The target is a RelE/ParE family toxin of a type II toxin-antitoxin system from Euryarchaeota.

Target sequence: MGRYNIEYTEIADRHLNIIKRRDGDYLSKIIDKIDFCLGEHLFDHIQQCNKKKLKGKKNTHRLHVQRKYTVFYTISDAEQNTSVVVHMVMDYKTAHKRYSHIDL

Starting nanobody, numbered sequentially along the chain: QGQLVESGGGLVQPGGSLRLSCADAGSLFRIHTLGWYRQAPGKERELVARIGSNGNTNYADFVKGRFTISRDNAKSTLYLQMNSLKPEDTAMYYCAKSYSWNPSDSKLYWGQGTRVTVSA

The predicted pose of the binder on its target:
């Protein structure tokens, strides 16, 4: 059981299905990293969890899964409960080029 | 999306137990919030229990420790262990999945239901 609930948007589900088809061996690694880094250690500074709030954005964060995938997420503080909403998962290079255009 | 199929319902005496199962034929079972809902004749469908993608659970007040929700991601199956059953637990039981932890925040995808009858 993690400390924080994790939700996935319909867009993130679609992105993960694409990854399953193209790079299926890596899918579990992405979800495991989300569970560990966001579900258990959302606010902890852990070496293996490469997380960052995007500069100039209100509530847009990203998690790198090694140098292969990037997870974009928001942090929701509703009713005494903090949770994570995963909005998008894309390849590392594409994500890097799109930081300025992503505002969740 | 996937198709949810419930099983394990039946007729049981008060104080008895049943274990409901819900198999998801769809993909990415692991990332969904899953729940059990029930609907008695003439009543609205109500949440029984829910379990998040990382295993966090929430139970309706009427459960009072009698039911246990669990998930097996390797088998893409959701469970409800129901103990100390009472006549008021008689209902159609549905499994559901959603993207959001809060069921009002996104669309729910429903199974067909399994009937539970608790009577002497």
């Amino acid at each position: 059981m993690g400390r924080y609930n994790i939700e996935y948007t319909e867009i993130a589900d679609r992105h993960l299905n694409i990854i399953k088809r193209r790079d299926g061996d890596y899918l579990s690694k992405i979800i495991d990293k989300i569970d560990f880094c966001l579900g258990e250690h959302l606010f902890d500074h852990i070496q293996q969890c490469n997380k960052k709030k995007l500069k100039g954005k209100k509530n847009t964060h990203r998690l790198h899964v090694q140098r292969k995938y990037t997870v974009f997420y928001t942090i929701s503080d509703a009713e005494q409960n903090t949770s994570v909403v995963v909005h998008m998962v894309m390849d590392y290079k594409t994500a890097h080029k799109r930081y300025s255009h992503i505002d969740l | 999306q996937g198709q949810l199929v419930e099983s394990g319902g039946g007729l049981v005496q008060p104080g008895g137990s049943l274990r409901l199962s819900c198999a998801d034929a769809g993909s990415l079972f692991r990332i969904h919030t899953l729940g059990w809902y029930r609907q008695a004749p003439g009543k609205e469908r109500e949440l029984v229990a829910r379990i998040g993608s990382n295993g966090n659970t929430n139970y309706a007040d009427f459960v009072k420790g009698r039911f246990t929700i669990s998930r097996d991601n390797a088998k893409s199956t959701l469970y409800l262990q129901m103990n100390s059953l009472k006549p008021e637990d008689t209902a159609m039981y549905y499994c559901a999945k959603s993207y959001s932890w809060n069921p009002s925040d996104s669309k729910l995808y429903w199974g067909q239901g399994t009937r539970v009858t608790v009577s002497a």

All structures and binding outcomes described here were predicted by computation, and none was measured in an experiment.

## Candidate 1: Asn102→Asp

Asn102→Asp, in the nanobody's CDR3, left predicted binding about the same and was not kept. Either side chain only grazed target Glu7, so the added negative charge probably had little to act on.

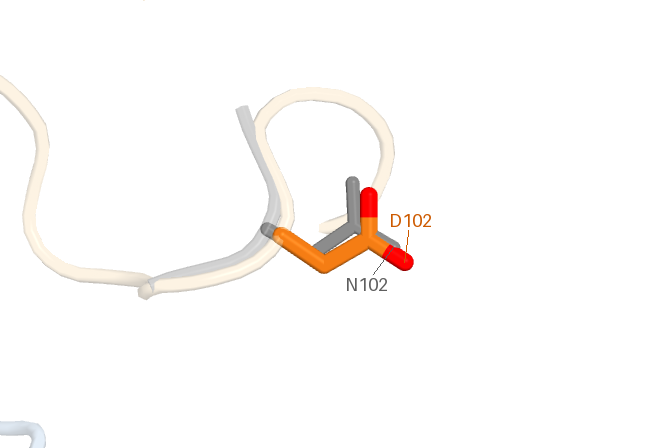
Asn102→Asp, with the old side chain gray and the new one orange; target residues, blue in close-ups, are too distant to appear here. In every panel, a dashed line is a polar contact in that particular model; the text counts only contacts that most of the models share.

## Candidate 2: Tyr99→Trp

Tyr99→Trp in CDR3 was computed to be neutral, so tyrosine stayed. Each ring lay against target Tyr8, Thr9, Glu10 and Asp13 and hydrogen-bonded to Asp13. Binder His32 gained a hydrogen bond to Asp13 as well, but the larger ring seemed to do much the same job.

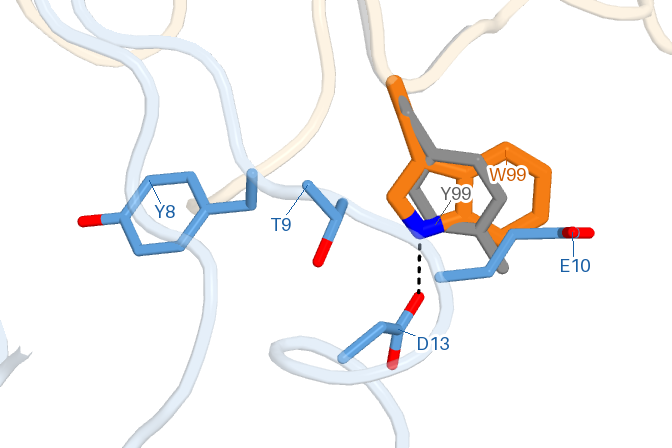
Tyr99→Trp beside target Tyr8, Thr9, Glu10 and Asp13.

## Candidate 3: Leu28→His

The CDR1 mutation Leu28→His gave a far poorer predicted binder. Leucine had rested against Asp13, Leu16 and Asn17 on a target helix. A polar ring may be a poor substitute next to Leu16, but the variant could not be placed reliably, so its contacts were unknown.

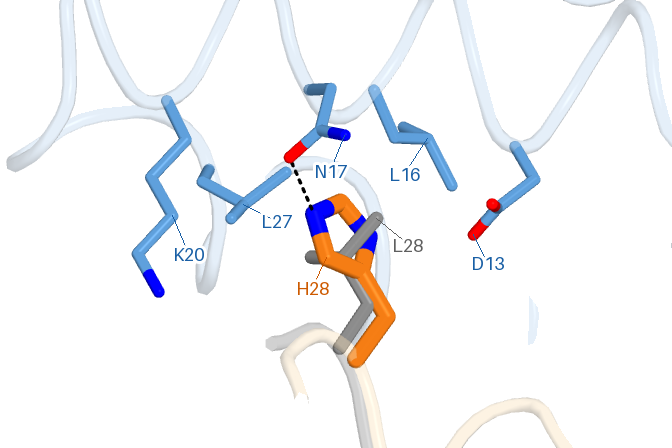
Leu28→His with target Asp13, Leu16, Asn17, Lys20 and Leu27.

## Candidate 4: Arg30→Lys

Arg30→Lys, also in CDR1, was computed to be unfavorable. Lysine preserved the contact with target Ile31 but lost the salt bridges to target Asp32 and Asp35. Positive charge alone was apparently insufficient, and arginine's longer reach and broad guanidinium group probably let it span these carboxylates.

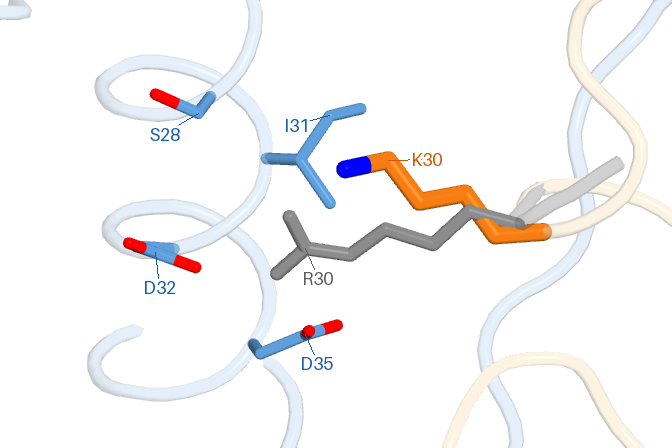
Arg30→Lys near target Ser28, Ile31, Asp32 and Asp35.

## Candidate 5: Ile31→Glu

With Ile31→Glu in CDR1, the nanobody became a much poorer predicted binder. Its isoleucine had sat among target Tyr8, Asp13, Leu16 and the target's own Ile31. No dependable binding arrangement emerged for the variant. A likely reason was the cost of burying a carboxylate in a mostly hydrophobic patch, beside another acid.

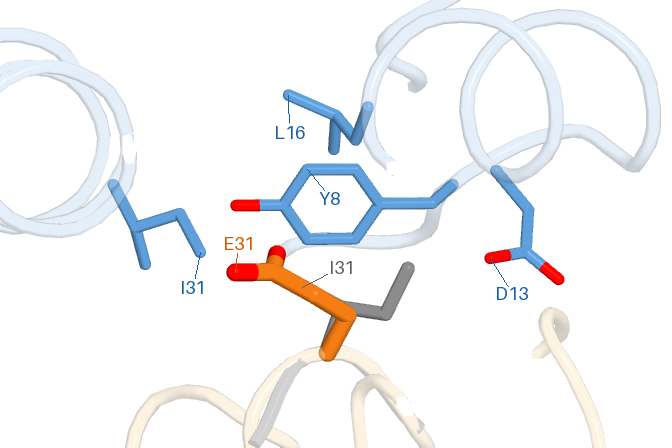
Ile31→Glu laid onto the earlier design's pose, with target Tyr8, Asp13, Leu16 and Ile31.

## Candidate 6: Pro103→Gly

Pro103→Gly in CDR3 was computed to be favorable, making this the best design so far. Neither residue made lasting contact with the target, but the surrounding interface changed. Binder Ser100 gained a backbone-to-backbone hydrogen bond with target Tyr8 and contact with target Val85, and binder Lys107 formed a salt bridge with target Glu10.

In exchange, binder Leu28, Tyr99 and Trp101 lost their packing against target Asp13, Tyr8 and Asn5, respectively. Replacing rigid proline with flexible glycine plausibly let the loop settle along the target's strand.

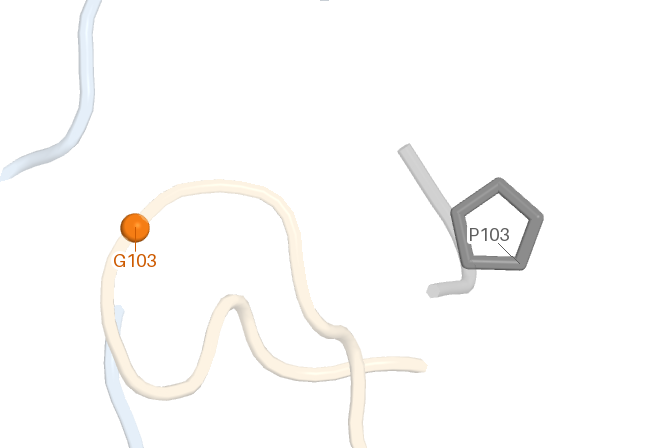
Pro103→Gly, with the old binder laid onto the new pose and no target residue near enough to draw.

## Candidate 7: Ser100→Arg

Adding Ser100→Arg to CDR3 of the Gly103 design produced a poorer predicted binder. Arginine stayed against target Val85 and made a salt bridge with target Glu7, while the backbone bond to target Tyr8 passed to binder Tyr99. Binder Lys107 lost its salt bridge to target Glu10, and binder Tyr109 its packing there. The new charge pair apparently did not repay the disturbance to the loop.

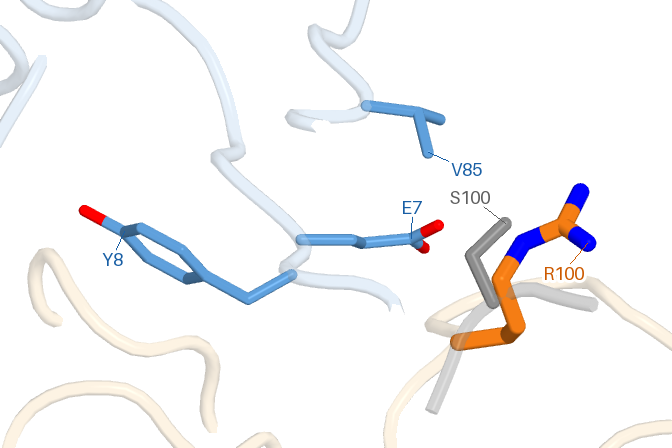
Ser100→Arg alongside target Glu7, Tyr8 and Val85.

## Candidate 8: Ser100→Ala

Ser100→Ala yielded a better predicted binder and was carried forward with Gly103. Like serine, alanine made the backbone bond to target Tyr8 and touched target Val85, so the contacts did not explain the gain. A methyl group may simply be easier to bury beside valine than a hydroxyl.

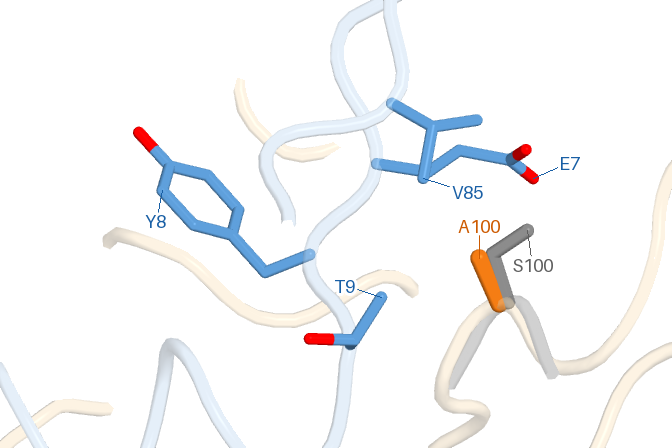
Ser100→Ala with target Glu7, Tyr8, Thr9 and Val85.

## Candidate 9: Asn54→Ala

In CDR2, Asn54→Ala made no appreciable difference to predicted binding and was set aside. Alanine kept the backbone bond with target Gly2 but gave up packing there and a hydrogen bond to the target's Tyr4 backbone.

Elsewhere, binder Leu28 reached target Leu27 and binder Ala100 met target Glu7 and Thr9, while binder Lys107 lost its salt bridge to target Glu10. Either these changes balanced out or the asparagine side chain had contributed little.

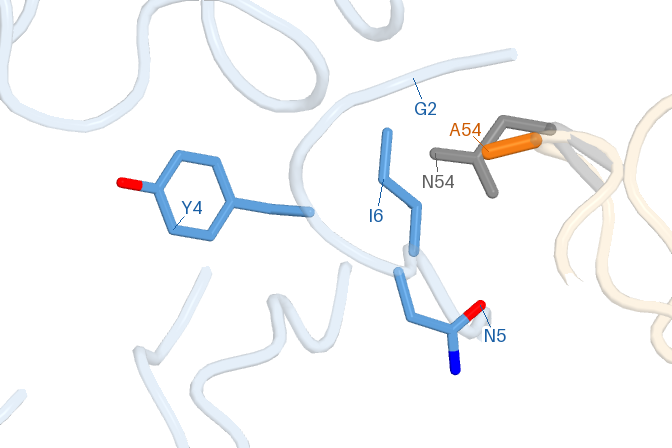
Asn54→Ala next to target Gly2, Tyr4, Asn5 and Ile6.

## Candidate 10: Arg30→Ile

Arg30→Ile was computed to be strongly unfavorable. Isoleucine still touched target Ile31 but could not form salt bridges with target Asp32 and Asp35. The losses spread through CDR1: Ser27 and His32 gave up hydrogen bonds to target Asn17 and Asp13, respectively, and binder Ile31 parted from target Ile31. New packing by binder Leu28, Tyr99 and Trp101 did not compensate, suggesting that arginine helped anchor the whole loop.

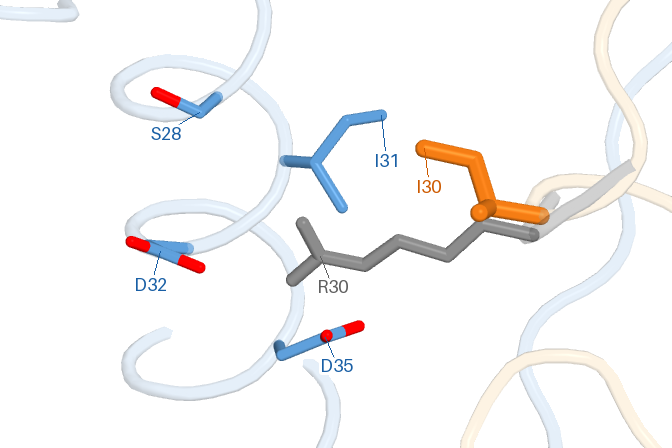
Arg30→Ile beside target Ser28, Ile31, Asp32 and Asp35.

## Candidate 11: Ile31→Phe

Predicted binding fell sharply with Ile31→Phe. As with glutamate, the modelled complex was too uncertain to give contacts. Since phenylalanine is hydrophobic, the space by target Tyr8 and Ile31 probably selects for size and shape as well as nonpolar character.

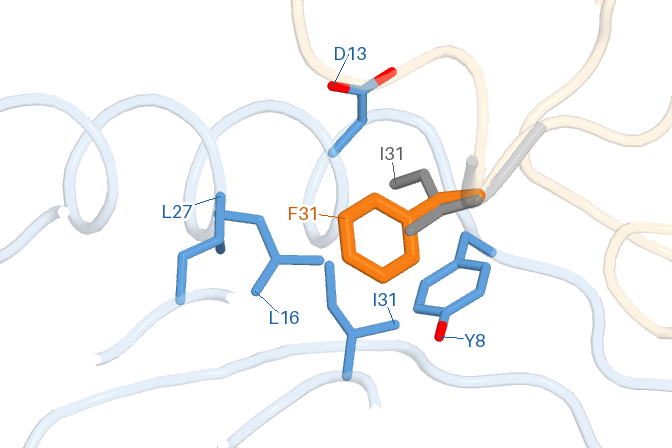
Ile31→Phe superimposed on the earlier design's pose, with target Tyr8, Asp13, Leu16, Leu27 and Ile31.

## Candidate 12: Asn102→Gly

Asn102→Gly came out level with the best design so far in predicted binding and was not adopted. Neither residue steadily engaged the target, and binder Asn56 lost its hydrogen bond to target Asn5 at no evident cost. Glycine here did not repeat the benefit seen at neighboring position 103.

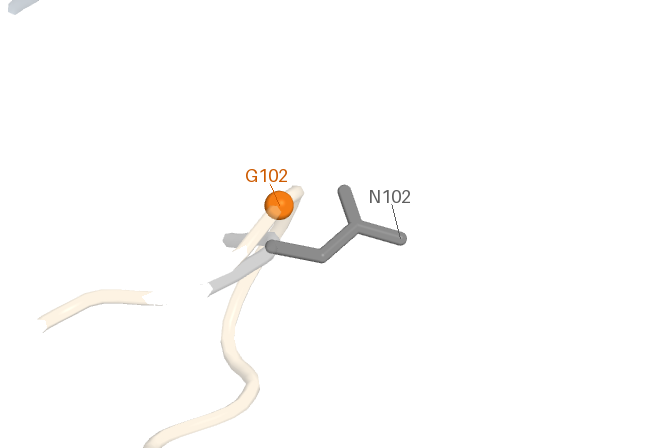
Asn102→Gly, with no target residue close enough to be shown.

## Candidate 13: Asn54→Leu

Asn54→Leu was computed to be favorable and joined Ala100 and Gly103 in the best design so far. Leucine retained the backbone bond and packing with target Gly2 and extended to target Ile6, Asp35 and Gly39. Binder Ala100 also gained contact with target Glu7.

The hydrogen bond to the target's Tyr4 backbone disappeared, as did the one from binder Asn56 to target Asn5. Because alanine had been neutral, the gain likely came from filling the space between the target's strand and helix.

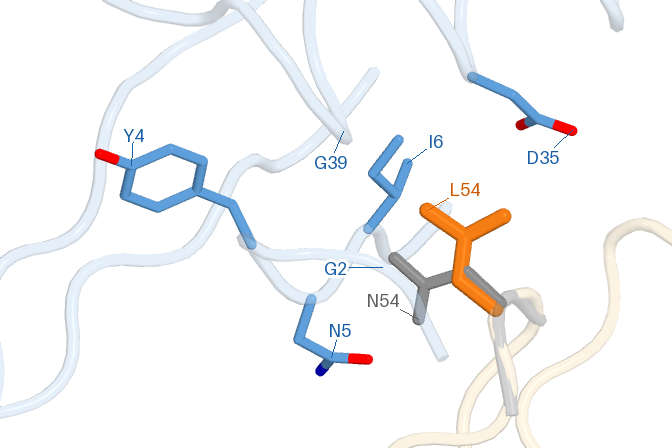
Asn54→Leu among target Gly2, Tyr4, Asn5, Ile6, Asp35 and Gly39.

## Candidate 14: Ser53→His

Ser53→His in CDR2 resulted in a far poorer predicted binder. Serine had hydrogen-bonded to the backbone of target Ile6. Histidine instead pressed against target Ile6, Tyr8 and Asp35 and hydrogen-bonded to Asp35, while binder Ala100 lost contact with target Glu7. A small residue that satisfied the strand's backbone seemed to matter more than broader side-chain contact.

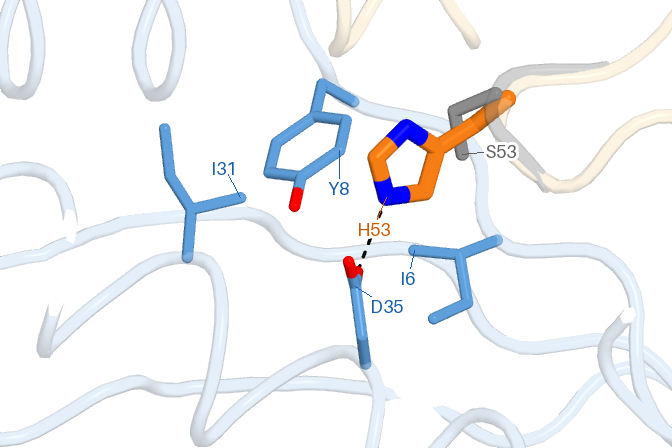
Ser53→His with target Ile6, Tyr8, Ile31 and Asp35.

## Candidate 15: Leu54→Phe

The computed effect of Leu54→Phe was highly unfavorable. The ring left leucine's site to lie along target Arg3, Tyr4 and Asn5, and the backbone bond with target Gly2 was lost. Binder Ser53 and Asn56 also lost their hydrogen bonds to the target backbone. New bonds from binder Thr33 to target Glu7 and binder Asn56 to target Asn5 did not make up for this. The ring was probably too bulky for the site.

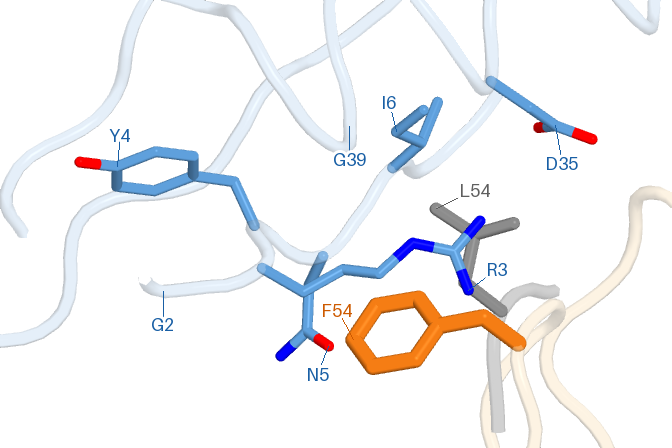
Leu54→Phe with target Gly2 through Ile6, Asp35 and Gly39.

## Candidate 16: Leu54→Tyr

Leu54→Tyr was a much poorer predicted binder than the leucine design. Tyrosine contacted target Tyr4, Ile6 and Asp35 and hydrogen-bonded to Asp35. As with phenylalanine, however, binder positions 53, 54 and 56 lost their hydrogen bonds to the target backbone, suggesting that an aromatic ring here pushed CDR2 out of alignment.

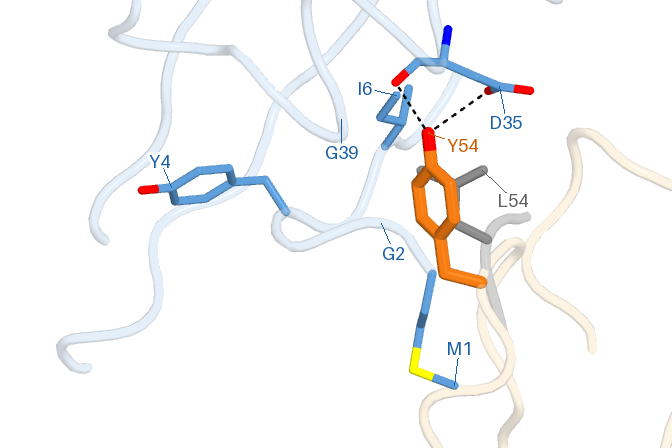
Leu54→Tyr near target Met1, Gly2, Tyr4, Ile6, Asp35 and Gly39.

## Candidate 17: Tyr99→Arg

Tyr99→Arg was computed to be very unfavorable. Arginine covered target Thr9, Glu10 and Asp13, as tyrosine had, and also reached Tyr8, but it lost the hydrogen bond to Asp13 and formed no salt bridge. The backbone bond with target Tyr8 moved from binder Ala100 to position 99, echoing Ser100→Arg, and binder Asn56 lost its bond to target Gly2. Given that tryptophan had been tolerated, this acidic surface seemed to prefer an aromatic hydrogen-bond donor to a flexible cation.

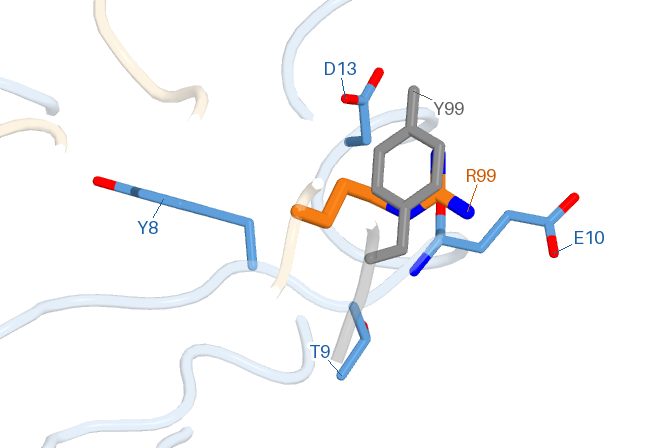
Tyr99→Arg against target Tyr8, Thr9, Glu10 and Asp13.

## The final design and what the target wants

The best design overall was candidate 13, carrying Asn54→Leu + Ser100→Ala + Pro103→Gly. It was a far better predicted binder than the starting nanobody, and its interface was modelled with confidence.

Final sequence: QGQLVESGGGLVQPGGSLRLSCADAGSLFRIHTLGWYRQAPGKERELVARIGSLGNTNYADFVKGRFTISRDNAKSTLYLQMNSLKPEDTAMYYCAKSYAWNGSDSKLYWGQGTRVTVSA

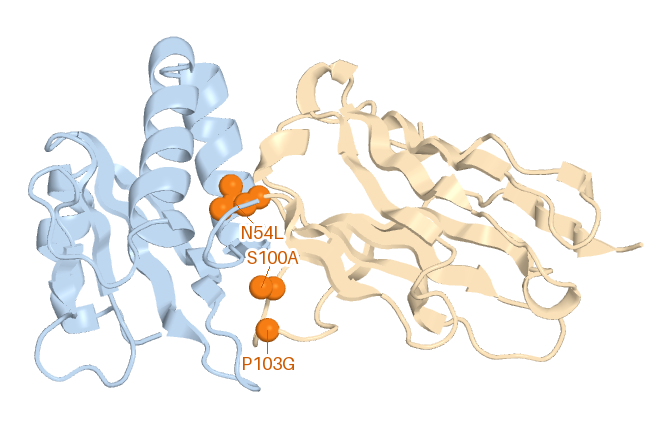
The whole final complex, with the target pale blue, the binder pale orange and the side chains that differ from the start as orange spheres.

In CDR1, the predictions favor arginine at 30 to pair with target Asp32 and Asp35, and the aliphatic Leu28 and Ile31 against the target's helices. In CDR2, they favor a small hydrogen-bonding serine at 53 and leucine at 54, which fills the space near target Ile6 and Gly39 while preserving the loop's bonds to the target backbone.

In CDR3, they favor an aromatic donor at 99 for target Asp13, alanine at 100 with its backbone bonded to target Tyr8, and glycine at 103. In that arrangement, binder Lys107 and Tyr109 engaged target Glu10. Position 102 tolerated both substitutions tried.

The predictions argue against histidine at 28, lysine or isoleucine at 30, a negative charge or large ring at 31, rings at 53 or 54, and arginine at 99 or 100. Across these candidates, new side-chain contacts did not improve predicted binding when they displaced the backbone hydrogen bonds to target Gly2, Ile6 or Tyr8.